# Mutations in an antibody Fv modelled against phosphoenolpyruvate--glycerone phosphotransferase

The starting design was an antibody Fv seated against helices and neighbouring loops of phosphoenolpyruvate--glycerone phosphotransferase from Pseudomonadota. All structures and binding effects described here were computed; none was measured.

Target sequence: MPESNGHGRARVSIVIVSHSPAVAKGTADLVRQMTGDDIGLEWCGGDPAGGLGSDAEAIGAAIEKVWSKSGVAIFVDLGGTEMNVELAIERMPQERRRKVVVCDAPIVEGAVVAGNLALSGANLRKIRSSVEEQSGI

Starting design: VH: EVQLVESGGGLVQPGGSLRLSCAASGFTVSEYLMTWVRQAPGKGLEWVSYILPRRNRMYYADSVKGRFTISRDNSKNTLYLQMNSLRAEDTAVYYCARLVALGSSIVFAVWGQGTLVTVSS VL: DIQMTQSPSSLSASVGDRVTITCQASQDIGKKLNWYQQKPGKAPKLLIYDASKLQTGVPSRFSGSGSGTDFTFTISSLQPEDIATYYCQQNYDFPLTFGQGTKVEIK

Folding the sequences together gives this model.
């Protein structure tokens, strides 16, 4: 039950989703190298044979695995993968959906910045605004 | 009760512009995947555009890219389709719809009654 | 893009007849197929999702079957209120695409 890392409240967790497993895992490895085990971090690489909705189940499982009372920030590459992320979020109870944010930022750079902010105890809204501001979006 | 009501259709000359509105009630438009679908007279259904929940991330059919812009105004709970450089083949009834997950599928669950756009000289 | 081809384009049948419409996908889409009914002057209405599952409130005379590339929609006993155009729609990949429709009329 790693929802709190000695802070007295849980930190924001990070989920990295890509149509490429190598990109998702590599990005997660980089963030883990910086954060250690002090934040929830998971990745999902998709299943090109499964179509819409199939990857949504795996993404939902990844979010659940690292669920945090402080919320979950998601980084995703473009296209059909974004839709599977949105479908996974839609399947969640409405009260939990508000604690999940898809950040509109480059997947690698955004996830690294988010990891550092989560480690320092930043909340979900601050993380989102910071990574989106740096990307120029 | 969940409802979608389109407006703004009409007659317009080729090359002209028109803005369609879709007023939503019974739900918050920014929380759902919203879409425009059109149907030319006597023809089938063609997806036009969608906008992702909570973000300004939009996707377009190739036939309308660069000419149409989907957007929303959260203060009015309203979805828009700005149509520029209109062509005769854009003549259609335009529906707004809400996409939802159902079982393992994505479905067009809620539709408006549509608004007619006629592009003619 | 995944193309959806329906057959027939139109049909006429008598009240009580069994009506069958087919839909073929240009690639394997598993069971990611929906069926819609559109009555004249109205927006489409979802009848069937996941190839074979009935939406709530849809009469049991409607059914669907198939997987992969070949799908079938059936009205077991045609009723006067079933006059409509029926569309299949794949949701395997974007863009979401529809068949061209099948217009069903009463003789």
């Amino acid at each position: 039950m790693p929802e709190s890392n000695g802070h007295g409240r849980a930190r924001v967790s990070i989920v990295i989703v890509s149509h490429s497993p190598a990109v998702a895992k590599g990005t997660a490895d980089l963030v883990r190298q910086m954060t250690g085990d002090d934040i929830g971090l998971e990745w999902c690489g998709g299943d090109p044979a499964g179509g819409l909705g199939s990857d949504a189940e795996a993404i939902g499982a990844a979010i659940e695995k690292v669920w945090s009372k402080s919320g979950v920030a998601i980084f995703v590459d473009l296209g059909g993968t974004e839709m599977n992320v949105e479908l996974a979020i839609e399947r969640m109870p409405q009260e939990r959906r508000r604690k999940v944010v898809v950040c509109d930022a480059p997947i690698v750079e955004g996830a690294v910045v988010a990891g550092n902010l989560a480690l320092s105890g930043a909340n979900l809204r601050k993380i989102r605004s910071s990574v989106e501001e740096q990307s120029g979006i | 009760e969940v409802q979608l009501v389109e407006s703004g259709g009409g007659l317009v000359q080729p090359g002209g512009s028109l803005r369609l509105s879709c007023a939503a009630s019974g739900f918050t438009v920014s929380e759902y995947l919203m879409t425009w679908v059109r149907q030319a007279p006597g023809k089938g259904l063609e997806w036009v555009s969608y906008i992702l929940p909570r973000r300004n991330r939009m996707y377009y059919a190739d036939s309308v890219k660069g000419r149409f812009t989907i957007s929303r105004d959260n203060s009015k709970n309203t979805l828009y389709l700005q149509m520029n450089s209109l062509r005769a083949e854009d003549t259609a009834v335009y529906y707004c719809a809400r996409l939802v997950a159902l079982g393992s599928s994505i479905v067009f669950a809620v539709w408006g009654q549509g608004t007619l756009v006629t592009v003619s000289s | 893009d995944i193309q959806m081809t329906q057959s027939p384009s139109s049909l006429s049948a008598s009240v009580g007849d069994r009506v069958t419409i087919t839909c073929q996908a240009s690639q394997d889409i598993g069971k990611k197929l929906n069926w819609y009914q559109q009555k004249p002057g109205k927006a489409p209405k979802l009848l069937i999702y996941d190839a074979s599952k009935l939406q709530t409130g849809v009469p049991s005379r409607f059914s669907g079957s198939g997987s992969g590339t070949d799908f079938t929609f059936t009205i077991s006993s045609l009723q006067p209120e079933d006059i409509a155009t029926y569309y299949c729609q794949q949701n395997y990949d974007f863009p979401l695409t529809f068949g061209q429709g099948t217009k069903v009329e009463i003789k």

Binder residues are labelled HC (heavy chain) or LC (light chain), and unlabelled residues belong to the target. Numbering is sequential along each chain.

At the centre of the site, HC L33, HC Y50, HC L52, HC I106 and LC F94 surrounded the helical residue M83. In CDR-H2, HC R54, HC R55 and HC R57 formed salt bridges with an acidic patch comprising E82, E86 and D104. CDR-H3 covered L87, while the light chain met the loop around target L52.

## 1. HC R57Y

Our model estimated that HC R57Y diminished binding relative to the start. Tyrosine lay against L78 and E82 but gave up the arginine's salt bridges to E82 and D104. Aromatic packing was apparently a poor substitute for positive charge beside two carboxylates, and the starting design remained the running best.

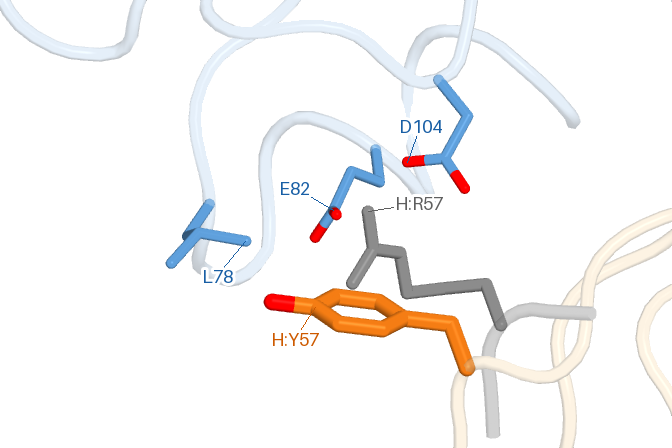
HC R57Y beside L78, E82 and D104, with the old side chain gray, the new one orange and target residues blue. The close-ups each come from a single predicted structure, whose polar contacts are dashed; the description keeps to bonds found in a majority of the models.

## 2. HC I106L

No appreciable effect on affinity was expected from HC I106L. Leucine kept this CDR-H3 position in contact with M83 and L87, though no longer with target L52. The hydrophobic surface seemed to accept either isomer, and isoleucine was retained.

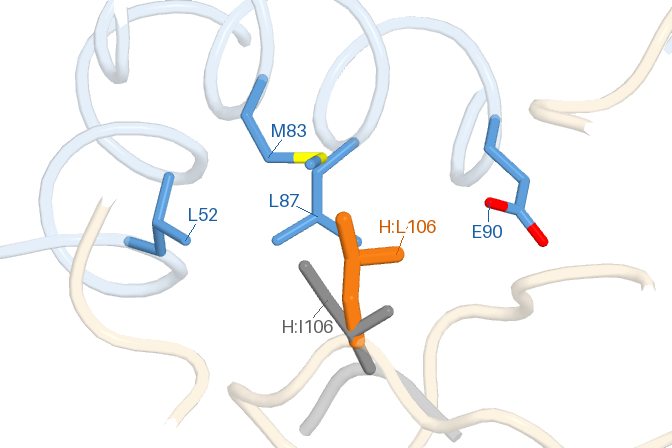
HC I106L with target L52, M83, L87 and E90.

## 3. HC L33P, HC Y50S, HC Y59F and HC I106L

With HC L33P, HC Y50S, HC Y59F and HC I106L, predicted binding deteriorated relative to the running best. Neither HC P33 nor HC S50 reached M83, and HC F59 lacked the hydroxyl that had hydrogen-bonded to E82 and the G79 backbone. HC L106 again touched M83 and L87. Since that mutation was neutral alone, the cost probably lay among the other three. None was kept.

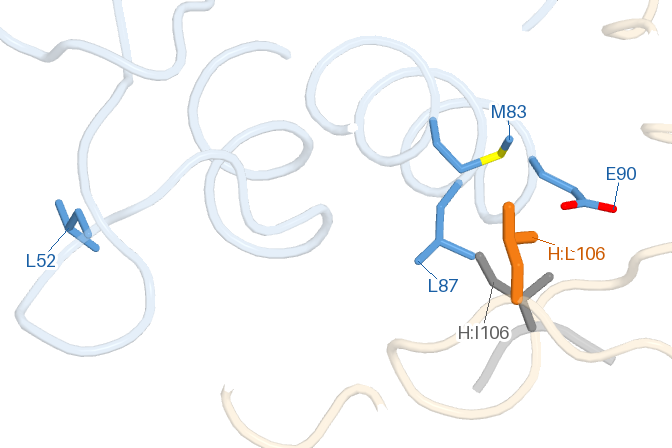
HC I106L in this variant, with target L52, M83, L87 and E90.

## 4. HC V100T

Variant HC V100T, modelled against the target, showed a gain in affinity. In CDR-H3, valine had only grazed E90, whereas threonine hydrogen-bonded to it. The hydroxyl likely gave the carboxylate a partner with little change in side-chain shape. This variant became the running best.

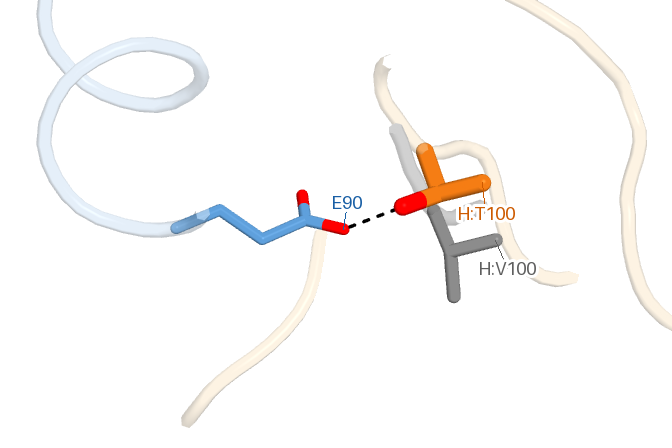
HC V100T next to target E90.

## 5. HC P53E, HC R57Y, LC K32R and LC Y92T

Our model estimated that HC P53E, HC R57Y, LC K32R and LC Y92T together greatly diminished binding. HC E53 put a negative charge beside E86, where proline had rested, and HC Y57 replaced the salt bridges to E82 and D104 with packing and a hydrogen bond to D104. The pose shifted: LC R32 paired with E57 but approached the positive R91, while LC T92 made backbone hydrogen bonds to S54 and R91. Charge repulsion plausibly contributed, though no single cause was isolated. The set was discarded.

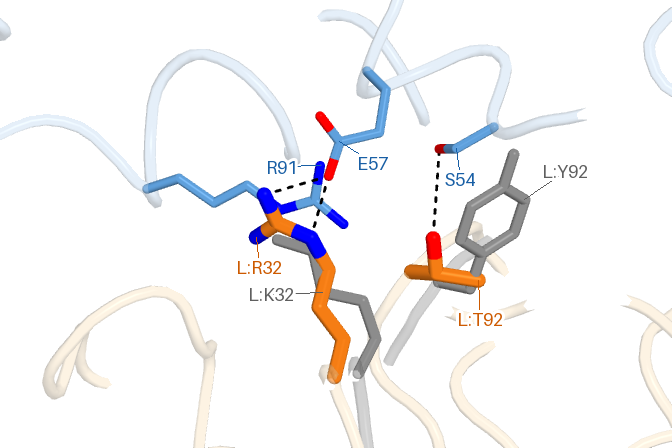
LC Y92T and LC K32R with target S54, E57 and R91, the old binder overlaid on the new pose.

## 6. HC R55F

The computed effect of HC R55F on affinity was detrimental. In the running best, this arginine formed salt bridges with E82, E86 and D104. Phenylalanine touched E82 and V102 but offered no countercharge, which probably explained the loss. Arginine stayed.

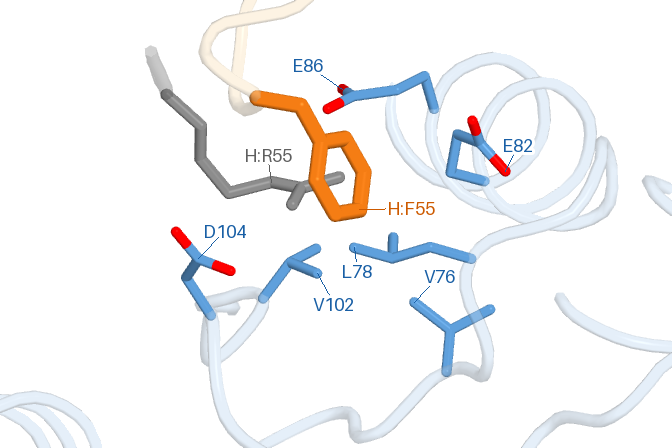
HC R55F among target residues including E82, E86, V102 and D104.

## 7. HC Y32R and HC I106V

With HC Y32R and HC I106V, predicted binding improved over the running best. In CDR-H1, HC R32 preserved the tyrosine's packing against E90 and added a salt bridge, despite lying near R97. HC V106 stayed on L87 and exchanged target L52 for M83, while LC K32 moved to pair with D55. The new charge pair at E90 offered a plausible explanation, but neither mutation was tested alone. Both were carried forward.

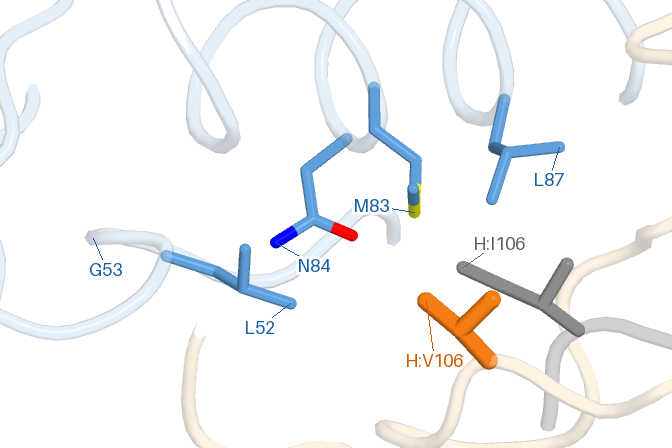
HC I106V with target L52, G53, M83, N84 and L87.

## 8. LC K32P

Variant LC K32P showed a modelled loss in affinity. Proline rested against G51 but removed the salt bridge from CDR-L1 to D55, and HC S104 also lost contact with D55. The missing charge, or proline's constraint on the loop, may have been responsible. Lysine was retained.

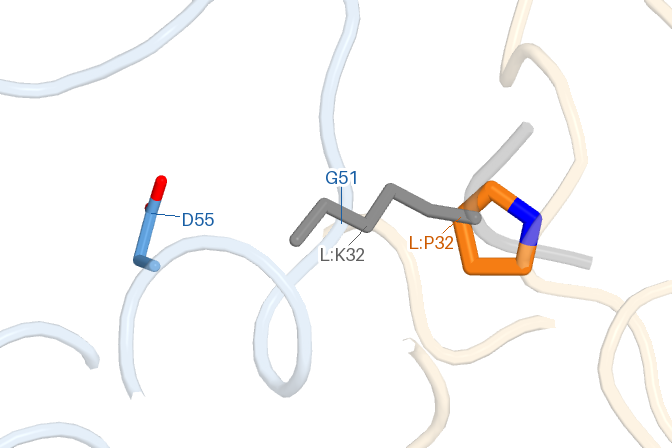
LC K32P near target G51 and D55.

## 9. LC Y92K

Our model estimated that LC Y92K left binding essentially unchanged. The CDR-L3 tyrosine had hydrogen-bonded to D47, touched G51 and shared a backbone hydrogen bond with target L52; lysine made no lasting contact. Either these interactions contributed little or repacking around E82 and M83 compensated. The running best stood.

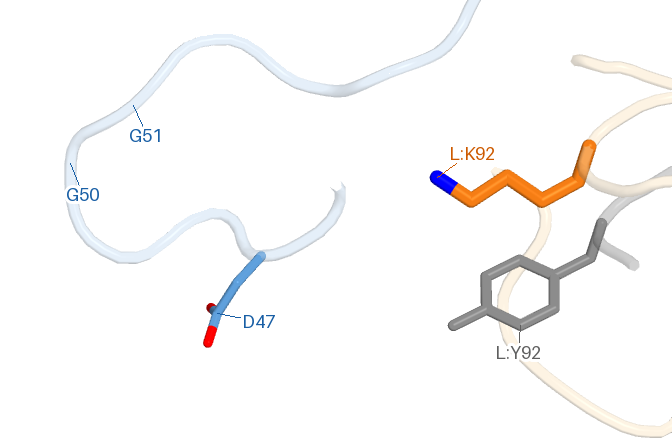
LC Y92K with target D47, G50 and G51.

## 10. LC Y92A

For LC Y92A, little effect on affinity was expected. Alanine only brushed G51 and target L52, while LC K32 gained a salt bridge to D47. Together with the lysine variant, this suggested that the aromatic ring was dispensable. The mutation was not adopted.

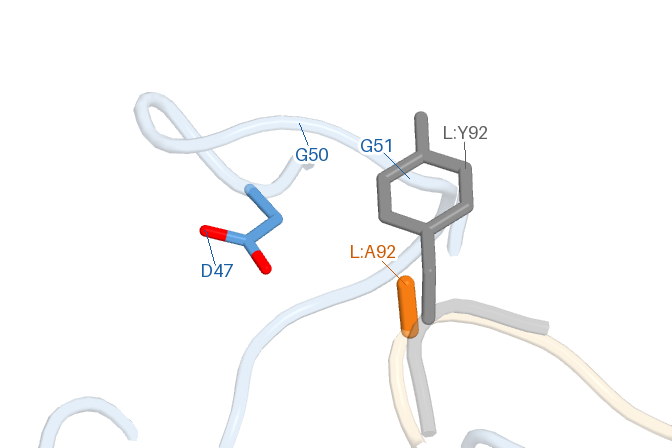
LC Y92A with target D47, G50 and G51.

## 11. HC R57N

With HC R57N, computed binding weakened relative to the running best. The shorter, neutral asparagine hydrogen-bonded to E82 but could not reproduce the salt bridges to E82 and D104. As with tyrosine, the result pointed to a preference for a long, positive side chain, and arginine was kept.

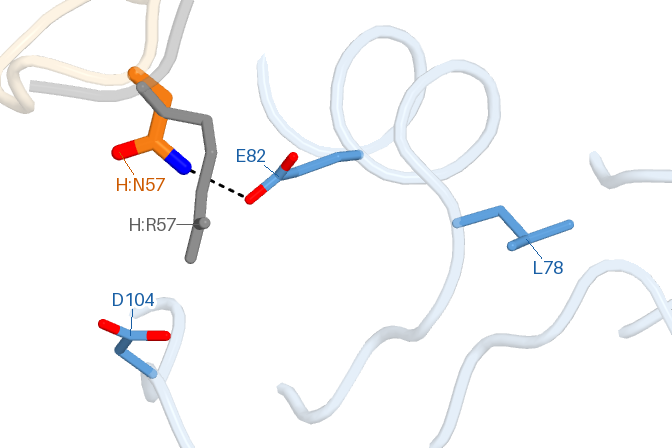
HC R57N with target L78, E82 and D104.

## 12. HC N56G, LC N91H, LC Y92K and LC F94Y

The variant combining HC N56G, LC N91H, LC Y92K and LC F94Y showed a predicted gain in affinity. Where phenylalanine had made only glancing contact, LC Y94 settled against G80, M83 and N84 and hydrogen-bonded to N84. LC K92 touched G51, while HC G56 and LC H91 had no persistent target partner.

CDR-H2 contacts also changed: HC R54 reached I89 and the backbone of target V100, and HC R55 left E82, E86 and V102. The new hydroxyl or the glycine's flexibility may have helped, but their contributions could not be separated. All four mutations entered the running best.

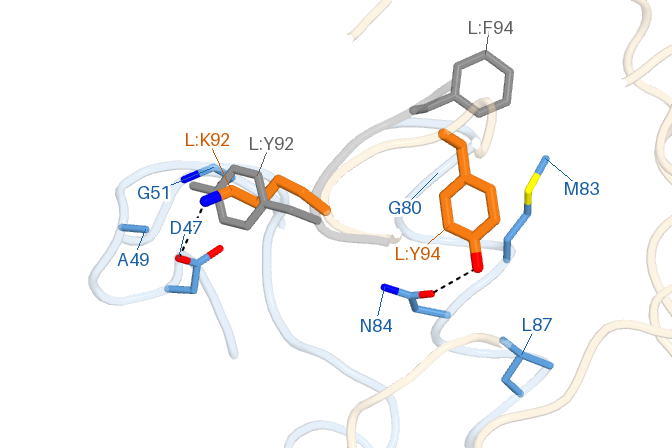
LC Y92K and LC F94Y with target residues including D47, G51, G80, M83 and N84.

## 13. HC P53A

Our model estimated that HC P53A sharply diminished binding. Proline's packing against E86 gave way to a backbone hydrogen bond, and HC T100 lost its bond to E90. These changes did not readily explain so large a drop; proline may also have held CDR-H2 in shape. It was retained.

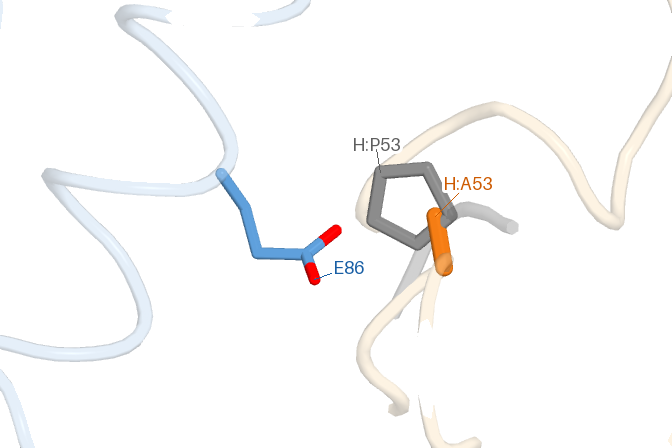
HC P53A beside target E86.

## 14. HC Y50P and LC D93G

The predicted effect of HC Y50P with LC D93G on affinity was strongly detrimental. HC P50 still touched M83, and LC G93 lost only a marginal contact with target L52. Elsewhere, HC R54 released I89 and the target V100 backbone. The direct contacts explained little, though proline may have distorted the base of CDR-H2, or glycine loosened CDR-L3. Neither was kept.

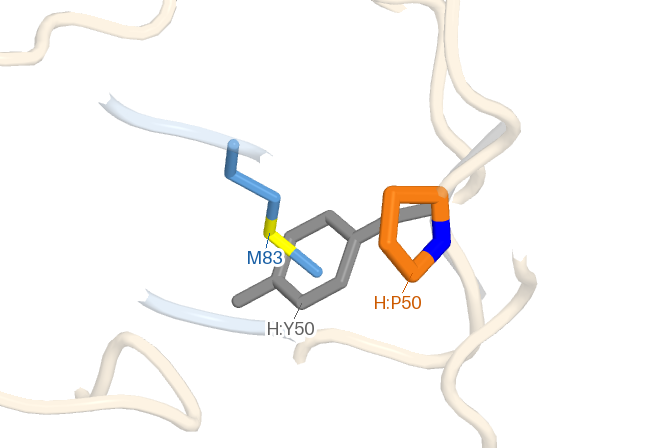
HC Y50P beside target M83.

## 15. HC E31W, HC R55E, LC K92M and LC Y94A

With HC E31W, HC R55E, LC K92M and LC Y94A, modelled binding deteriorated relative to the running best. HC W31 leaned on R97 instead of forming a salt bridge, and HC E55 paired with R128 where arginine had paired with E132. LC M92 lost G51, and LC A94 gave up M83 and N84. Reduced packing around M83 was one possible cause among several. The variant was set aside.

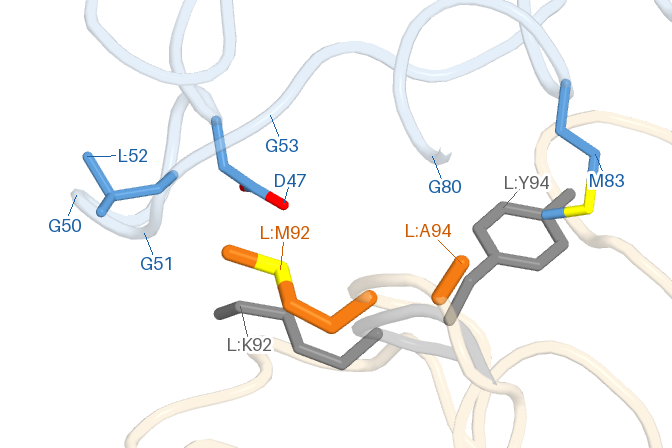
LC Y94A and LC K92M with target residues including G51, L52, G80 and M83.

## 16. HC R55K and HC S104D

The variant with HC R55K and HC S104D showed a large computed loss in affinity. HC K55 preserved the salt bridge to E132. In CDR-H3, serine had rested against D55, whereas aspartate touched S54 and sat near the negative E57. Repulsion there was a plausible cause, but HC R54 also lost I89 and target V100, so a role for the lysine could not be excluded. Both mutations were rejected.

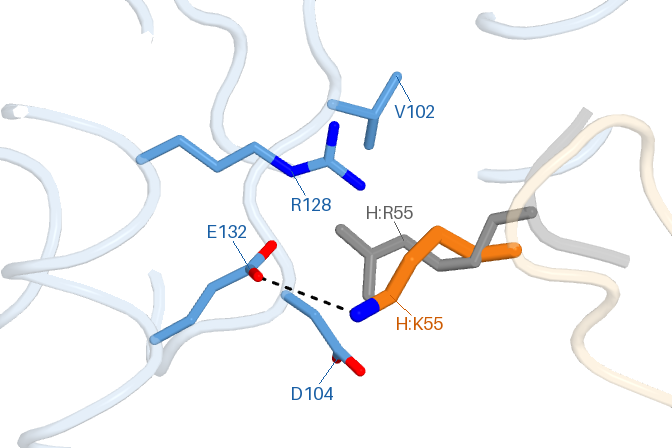
HC R55K with target V102, D104, R128 and E132.

## The final design and the target's preferences

The overall best was variant 12, predicted to bind far better than the start, with a confidently modelled interface. It carried HC Y32R, HC N56G, HC V100T, HC I106V, LC N91H, LC Y92K and LC F94Y.

Final design: VH: EVQLVESGGGLVQPGGSLRLSCAASGFTVSERLMTWVRQAPGKGLEWVSYILPRRGRMYYADSVKGRFTISRDNSKNTLYLQMNSLRAEDTAVYYCARLTALGSSVVFAVWGQGTLVTVSS VL: DIQMTQSPSSLSASVGDRVTITCQASQDIGKKLNWYQQKPGKAPKLLIYDASKLQTGVPSRFSGSGSGTDFTFTISSLQPEDIATYYCQQHKDYPLTFGQGTKVEIK

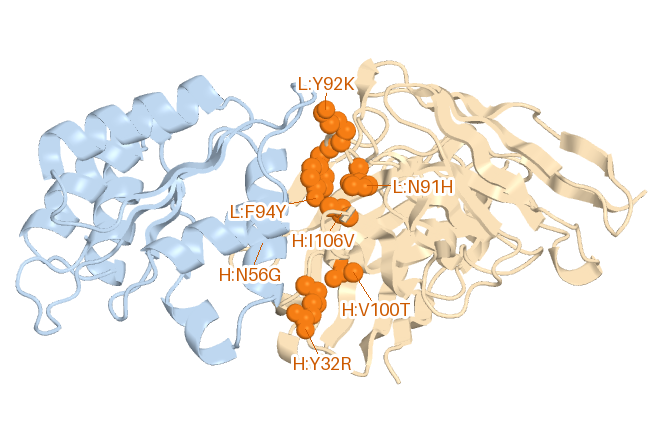
The final complex, with the target pale blue, the binder pale orange and side chains that differ from the start as orange spheres.

The predictions favored a hydrophobic centre bordered by complementary charges. HC L33, HC Y50, HC L52 and HC Y59 enclosed M83, and an aliphatic residue at HC 106 covered L87. Tyrosine at LC 94 extended that centre to N84, although its benefit was never isolated. Around the edge, the clearest single-mutation evidence supported arginine at HC 57 for E82 and D104, proline at HC 53 against E86, and a small hydrogen-bond donor at HC 100 for E90. Positive side chains at HC 32, HC 54, HC 55 and LC 32 also appeared to suit this largely acidic surface, while LC 92 tolerated very different residues.

The models argued against neutral replacements at HC 55 or HC 57 and against proline at LC 32. With less certainty, because the mutations came in groups, they also disfavored new carboxylates near E86 or E57, proline at HC 33 or HC 50, and trimming the aromatic side chains around M83.